A minibinder on the helical face of a melon squalene cyclase domain

The surface covered by this binder is a largely greasy groove between helices, lined with leucine, alanine and phenylalanine side chains and edged by positively charged lysines and arginines. It belongs to the squalene cyclase C-terminal domain-containing protein of melon, Cucumis melo. Enzymes of the squalene cyclase family fold linear squalene-type precursors into ring-shaped triterpenes.

Target sequence: MTKIRYVECTSSAIQALVLFKKLFPSHRRKEIENFIEKAVNFIKRMQKEDGSWYGNWGICHIYATFFAVKGLVAAGYTYDNCFQISKAVEFLLKIQCEDGGWGESHISCSKKVHTHLPHNASNLVQTSFALMALIHSQQEKRDPTPLHRAAKLLINSQLEDGDYPQQTQKVGEVF

Starting binder, 63 residues: MDDDDDDDFDIKIVRLLFDILESVEDFDDEMAKEVKAAIKDFLSRYVKVNGMTFEELKERVSR

Predicted complex (target, then binder):
């Protein structure tokens, strides 16, 4: 018996089940559809008042919000038909830094509320997660400016070094 | 108190995903590879957050 359910695990399960359903639409269909429905309802229930989700890793809200949005979108929900996605987008846009990135302190986990990095610094890995969440929500259809600002920050960071900083090493796995 | 079945939800979904992984083992097209990767990603996250090994998880969902 598990004692803990996590948004990131639930989202990954939704994504796997949706992909399997496309490959074998008749195999255990009712069981799969029931699990997807329950998983979606769990993600919806866990959304905080500010539109974010809480996660267990030291960078909690941005990471968990990305997975929640990705899971809801995988299940077929959109910005226009899902209140939770629109609230998540509102959260992410509200906390975007002046430089176009995102930066959440690990203190957010103990405080259970999003807390910026010192000096409103951006973190490139967290910026990538937030950018991906906005892309999954099709933010470019509403206003592409936040996406362009984040992409410019990422590009400029690579050009200065010739390489991305260490913080971006895991971006490809969450795709 | 019908909602207390939430603990059973995790075990049922983990068991389902193991069954799916076995069912697609013989398929190697693009979609089957995506399914396998998505399931492996879930299982990796699940064991990490629960502080267990794949062997321990496999034992718990087996009957």
């Amino acid at each position: 018996m598990t004692k803990i359910r996590y948004v990131e695990c639930t989202s990954s399960a939704i994504q796997a089940l949706v992909l399997f359903k496309k490959l074998f639409p008749s195999h255990r269909r009712k069981e799969i559809e029931n699990f997807i429905e329950k998983a979606v309802n769990f993600i919806k229930r866990m959304q905080k008042e500010d539109g974010s989700w809480y996660g267990n890793w030291g960078i909690c809200h941005i990471y968990a919000t990305f997975f929640a949005v990705k899971g809801l979108v995988a299940a077929g929900y959109t910005y226009d038909n899902c209140f939770q996605i629109s609230k998540a987008v509102e959260f992410l846009l509200k906390i975007q830094c002046e430089d176009g990135g995102w930066g959440e302190s690990h203190i957010s986990c103990s405080k259970k509320v999003h807390t910026h990095l010192p000096h409103n610094a951006s973190n490139l890995v967290q910026t990538s997660f937030a950018l991906m969440a906005l892309i999954h929500s099709q933010q470019e259809k509403r206003d592409p400016t936040p996406l362009h600002r984040a992409a410019k920050l990422l590009i400029n960071s690579q050009l200065e070094d010739g390489d991305y900083p260490q913080q971006t090493q895991k971006v490809g796995e969450v795709f | 108190m019908d909602d207390d079945d939430d603990d059973d939800f995790d075990i049922k979904i983990v068991r389902l995903l193991f069954d799916i992984l076995e069912s697609v083992e013989d398929f190697d097209d693009e979609m089957a590879k995506e399914v396998k990767a998505a399931i492996k990603d879930f299982l990796s996250r699940y064991v990490k957050v629960n502080g267990m090994t794949f062997e321990e998880l496999k034992e718990r969902v087996s009957r």

The binder set two helices against the target. Helix 1 ran past the target's F35, L17 and F20, with acidic residues near R5 and R28. Helix 2 lay along K22, L23, L19, A16, S12 and C9. Helix 3 mostly faced away. All structures and outcomes here are computed, not measured: each edit was judged by how a structure prediction model rated the resulting interface. Each candidate was compared with the current lead, the best design up to that point.

1. The first candidate carried M31->L and V49->L, both in helix 2. M31 had touched the target's K22 and L23, and V49 had touched Y6. The pair was favored by the calculation and became the current lead. L31 kept the same two neighbors, while L49 reached C9 and W57 as well as Y6. The larger side chain at 49 probably covered more greasy surface, though the two edits were not tested apart.

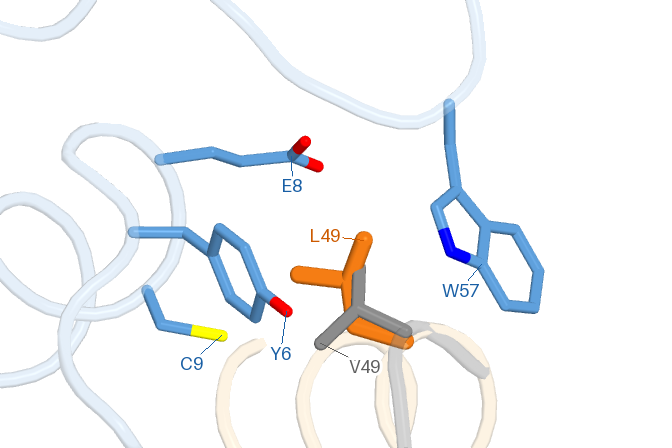
Close-up of V49->L, with the old side chain in gray, the new one in orange and target residues Y6, E8, C9 and W57 in blue. Each close-up shows one of several predicted models, with close polar atoms joined by dashes; a bond that most other predictions lack is treated as absent in the text.

2. The next candidate combined F42->M in helix 2 with L57->E in helix 3. F42 sat among the target's I4, C9, S12 and A13; L57 made no lasting contact with the target. Together they were predicted to be severely damaging, so the current lead stayed. The model no longer placed the binder with confidence, which leaves no new contacts to interpret and no way to divide the blame.

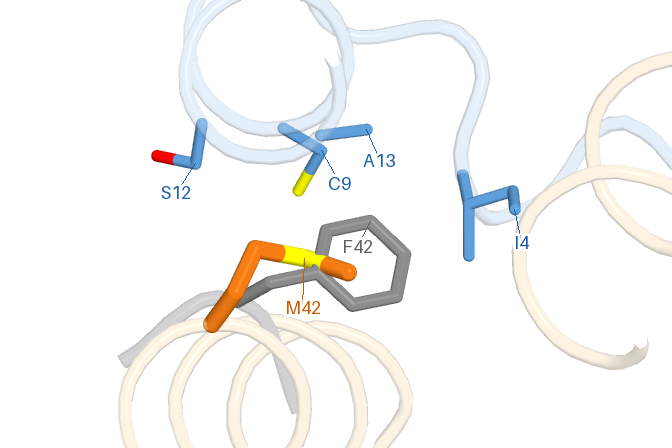
Close-up of F42->M, with target residues I4, C9, S12 and A13.

3. Here A32->S and A38->P were made together in helix 2. A32 had rested on the target's L23, and A38 on A16. The candidate was far less likely to bind, by the model, and was dropped. Its placement on the target became uncertain. Proline is a poor fit inside a helix, so A38->P is a plausible culprit, but the pair does not prove it.

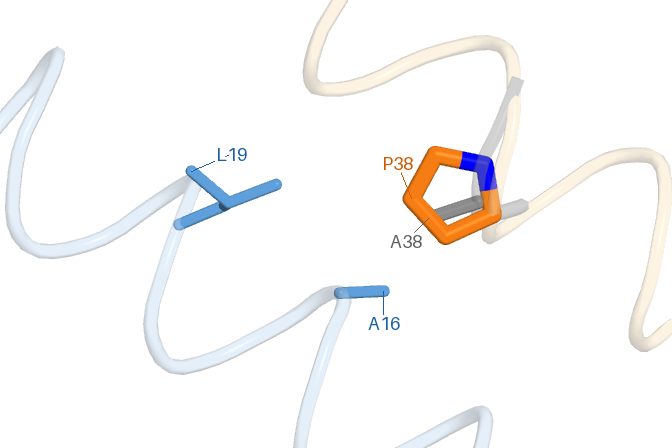
Close-up of A38->P, with target residues A16 and L19.

4. This candidate joined F9->E in helix 1 to D41->Y in helix 2. F9 had lain against the target's F35 and K38, while D41 only grazed S12. The calculation strongly disfavored the pair, and the lead was unchanged. E9 formed a salt bridge with R5 and Y41 met F67, but the binder's D10 lost its contacts with I4, and its K12 lost F35. The new charge pairing probably did not make up for the greasy contact lost at position 9, although Y41 may have contributed.

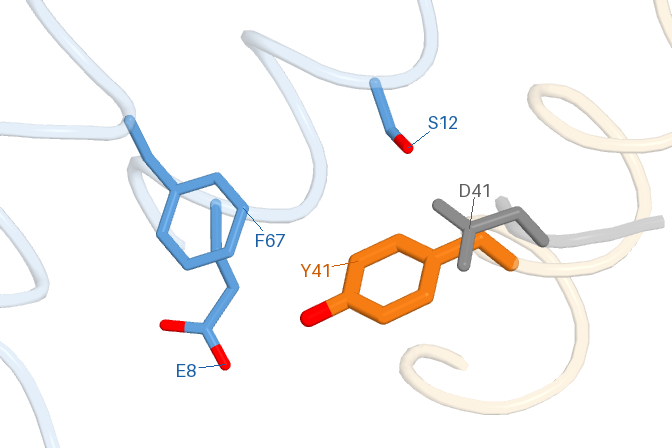
Close-up of D41->Y, with target residues E8, S12 and F67.

5. Two neighbors near the end of helix 1 changed: S23->I and V24->A. S23 had made only a faint contact with the target's H27, whereas V24 touched F20, L23 and F24. The candidate was predicted to be advantageous and became the current lead. I23 now lay against F24 and H27, and A24 kept only a slight contact with L23. Greasy contact had shifted from one position to the next, but the pair does not show which edit helped.

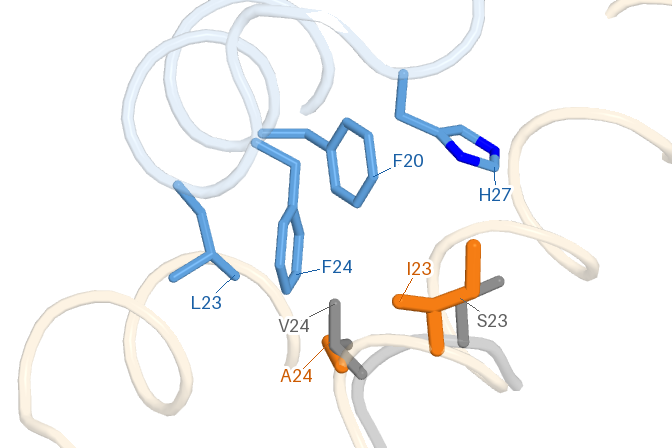
Close-up of V24->A and S23->I, with target residues F20, L23, F24 and H27.

6. A single edit, D2->T, fell in the loose stretch before helix 1, where D2 had no lasting contact with the target. It was tolerated, with essentially no predicted change, and was not carried forward. T2 made no lasting contact either, which fits the neutral result.

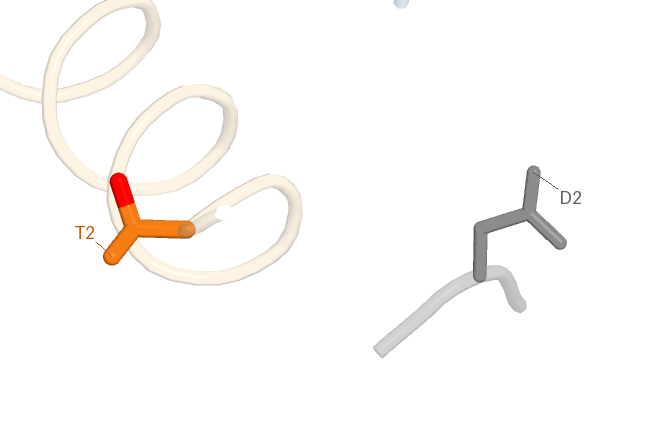
Close-up of D2->T, with the old binder laid onto the new pose and no target residue close enough to be drawn.

7. E34->D and F42->L came together in helix 2. E34 only brushed the target's L19. F42 filled the space beside I4, C9, S12 and A13, and its backbone hydrogen-bonded to S12. The pair was predicted to be severely damaging, and the current lead stood. The model again lost confidence in where the binder sat. Leucine is greasy but lacks the phenylalanine ring, which may have mattered; E34->D cannot be excluded.

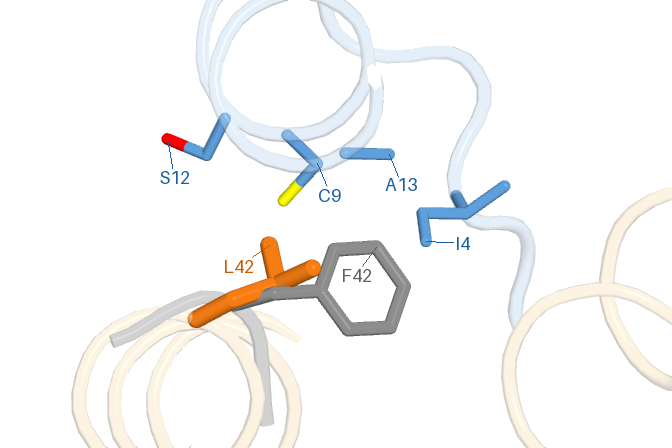
Close-up of F42->L, with target residues I4, C9, S12 and A13.

8. F9->Y in helix 1 was paired with V35->T in helix 2. F9 touched the target's F35 and K38; V35 touched L19, F20 and L23. The candidate was more likely to bind, by the model, and took over as the current lead. Y9 kept both neighbors and added I4, T35 kept all three of its own, and the binder's D6 gained a salt bridge with R5. Tyrosine preserves the aromatic ring, which may be why the change was accepted at position 9, but the gain belongs to the pair.

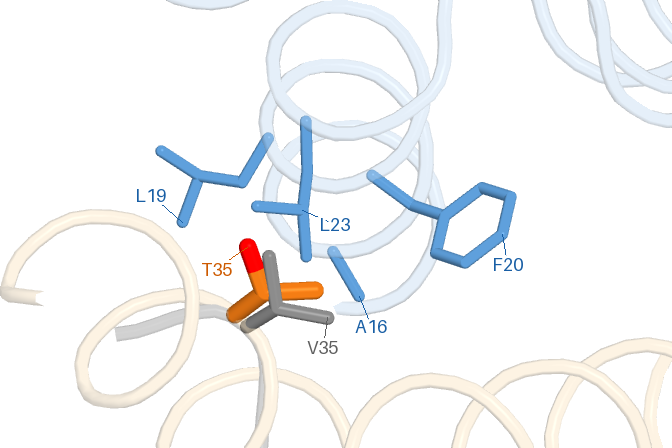
Close-up of V35->T, with target residues A16, L19, F20 and L23.

9. I13->L was made alone, in the middle of helix 1. I13 had contacted the target's I4 and F35. The calculation favored the edit, which was carried forward. L13 met the same two residues, while the binder's D10 lost a hydrogen bond to the backbone of K3. These contacts do not explain the gain; a leucine's different shape may simply have suited the site better.

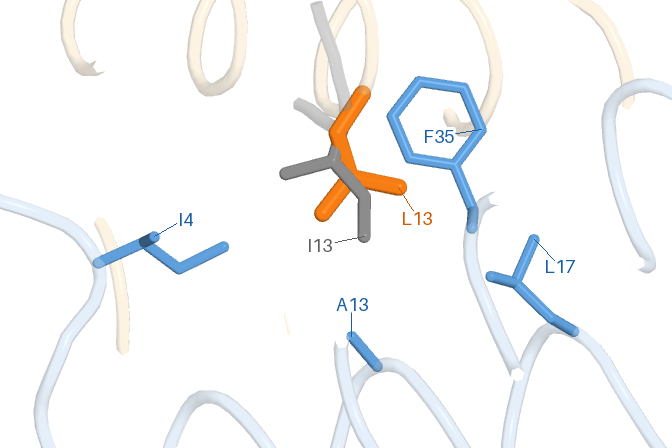
Close-up of I13->L, with target residues I4, A13, L17 and F35.

10. D6->A and L13->Y were both in helix 1. In the current lead D6 had no lasting contact with the target, and L13 lay against I4 and F35. The pair was disfavored by the calculation and was not kept. Y13 touched I4, L17 and F35, and its side chain hydrogen-bonded to the backbone of F35, while the binder's Y9 lost I4. The added contacts at position 13 therefore do not account for the poorer result, though crowding by the larger ring is possible.

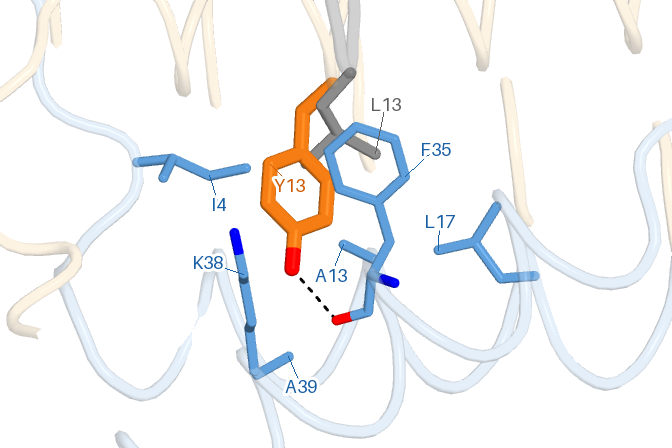
Close-up of L13->Y, with target residues I4, A13, L17, F35, K38 and A39.

11. Three edits to alanine were combined: I20->A in helix 1, V47->A in helix 2 and V61->A in helix 3. I20 had rested on the target's F20; the two valines had no lasting target contact. The set was predicted to be advantageous and became the current lead. A20 still touched F20, and the binder's L13 now reached L17, although R45 lost its hydrogen bond to Y63. A smaller residue at 20 may have let the helix settle differently, but the three edits cannot be separated.

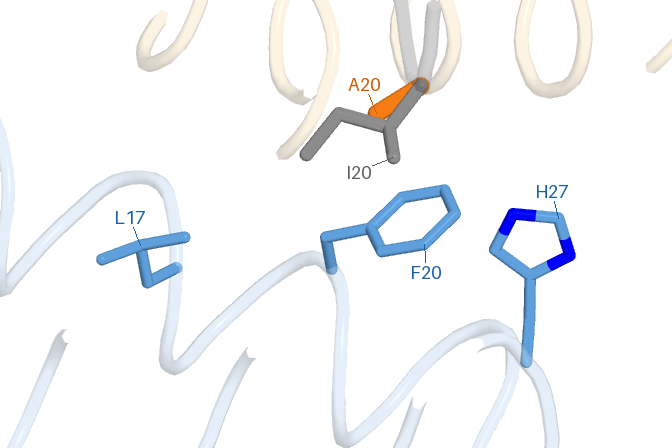
Close-up of I20->A, with target residues L17, F20 and H27.

12. This candidate put L13->Y in helix 1 together with F42->A in helix 2. L13 touched the target's L17 and F35; F42 touched I4, C9, S12 and A13, with its backbone hydrogen-bonded to S12. The model judged the pair less likely to bind, and the lead was retained. Y13 met A13 and F35, while A42 kept only S12 and lost the backbone hydrogen bond. Alanine's small side chain probably left greasy surface uncovered, but Y13 shares the uncertainty.

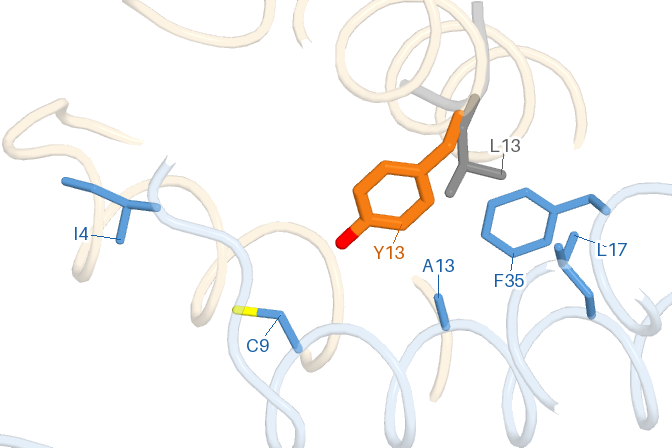
Close-up of L13->Y, with target residues I4, C9, A13, L17 and F35.

13. F27->R changed the loop between helices 1 and 2, where F27 had lain against the target's F24. The edit was tolerated, with little predicted difference, and the lead stayed as it was. R27 rested on L23 instead, and the binder's D7 gained a salt bridge with K3. One set of contacts may have offset the other.

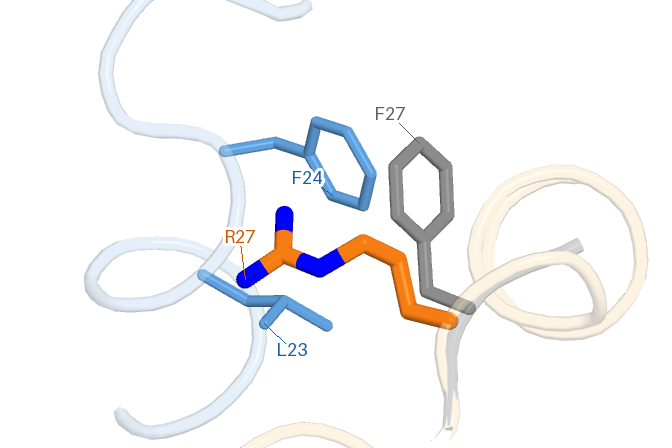
Close-up of F27->R, with target residues L23 and F24.

14. D6->I and I11->M were both in helix 1. D6 now touched the target's R5 and formed a salt bridge with it; I11 had no lasting target contact. The calculation rated the pair about level with the current lead, which was kept. Neither new residue made lasting contact with the target, so the lost salt bridge probably contributed little on balance.

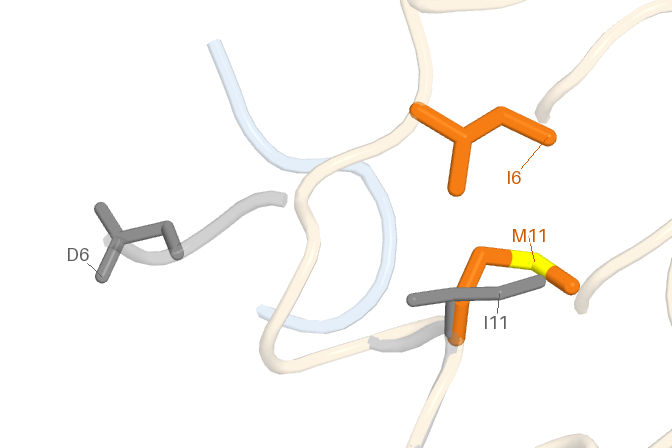
Close-up of D6->I and I11->M, with the old binder laid onto the new pose and no target residue close enough to be drawn.

15. L16->Q was tested alone in helix 1. L16 had nestled among the target's R28, E31, I32 and F35. The edit was predicted to be severely damaging and was rejected. Q16 hydrogen-bonded to R28 and still touched F35, but lost E31 and I32. A polar side chain was probably a poor substitute for a greasy one here, even with the hydrogen bond.

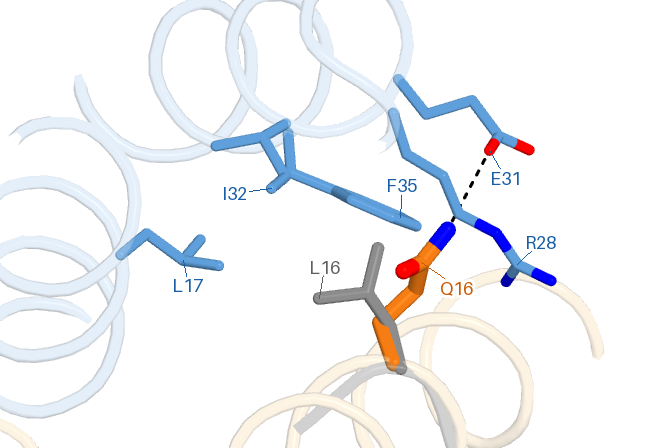
Close-up of L16->Q, with target residues L17, R28, E31, I32 and F35.

16. D10->E in helix 1 was joined by Y46->F in helix 2. D10 had touched the target's I4, and Y46 had touched I4 and C9. The pair was neutral by the calculation, so the lead did not change. E10 contacted K3 and I4, and its side chain hydrogen-bonded to the backbone of both; F46 kept its old neighbors. Both edits were conservative, preserving the charge at 10 and the ring at 46, which fits the result.

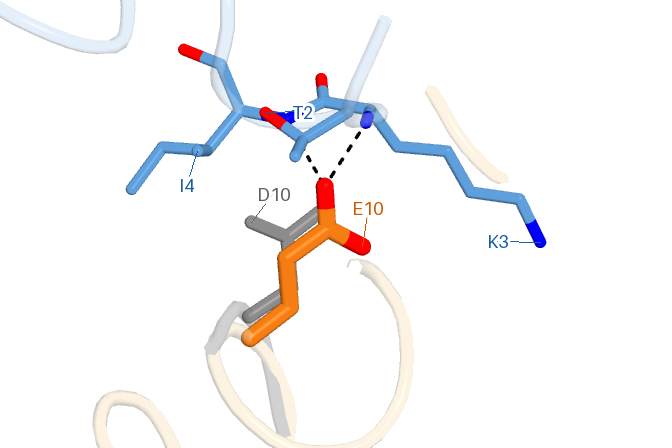
Close-up of D10->E, with target residues T2, K3 and I4.

17. I23->A in helix 1 was paired with R60->K in helix 3. I23 had lain against the target's F24 and H27; R60 had no lasting target contact. The candidate was predicted to be tolerated, about equal to the current lead, and was not adopted. A23 touched F20 instead. The larger greasy side chain at 23 therefore appears dispensable in this setting, unless R60->K masked a loss.

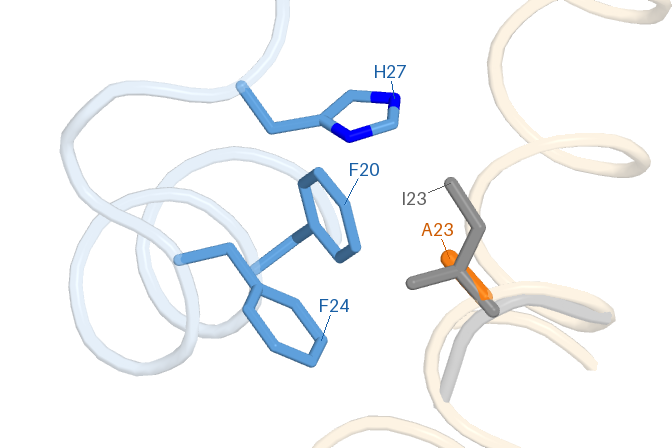
Close-up of I23->A, with target residues F20, F24 and H27.

The best design overall was the lead established by the three alanine edits of candidate 11, and the calculation strongly favored it over the starting binder.

Final binder: MDDDDDDDYDIKLVRLLFDALEIAEDFDDELAKETKAAIKDFLSRYAKLNGMTFEELKERASR

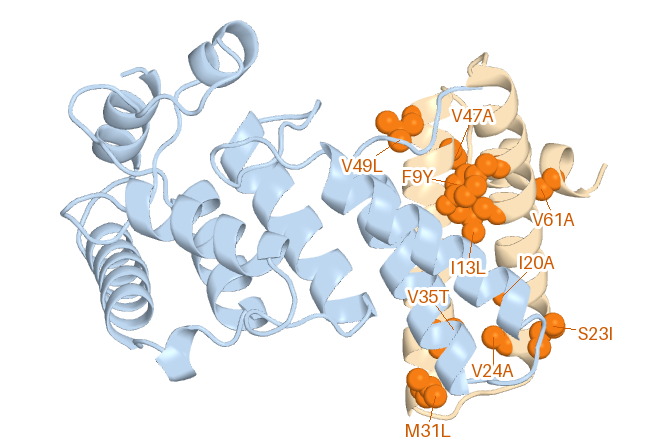
The whole final complex, with the target in pale blue, the binder in pale orange and the side chains that differ from the start as orange spheres.

What does this target want from a binder? The predictions favor two helices that present greasy side chains to its groove. The clearest evidence is at position 16 of helix 1, where leucine faces R28, E31, I32 and F35 and glutamine alone was strongly disfavored. At 13, leucine beat isoleucine in a single-edit test, and both pairs containing tyrosine there did worse. At 9, an aromatic ring beside F35 and K38 looks suitable, while glutamate appeared only in a failed pair. Alanine is enough at 20, beside F20.

On helix 2, the predictions favor leucine at 31 and 49, against K22 and L23 and against Y6 and C9. Threonine fits at 35, near L19, F20 and L23. Phenylalanine is the safest choice at 42, among I4, C9, S12 and A13: methionine, leucine and alanine all appeared in losing candidates, though never alone. Alanine at 38 suits the close approach to A16, and proline there is best avoided.

Acidic residues on helix 1 complement the target's positive edge, but the salt bridge from D6 to R5 seems expendable. Positions 2 and 27 tolerated change when tested alone, and 23 seems similarly forgiving. The predictions therefore favor protecting the greasy core first, and not trading it for a single new charge pair or hydrogen bond.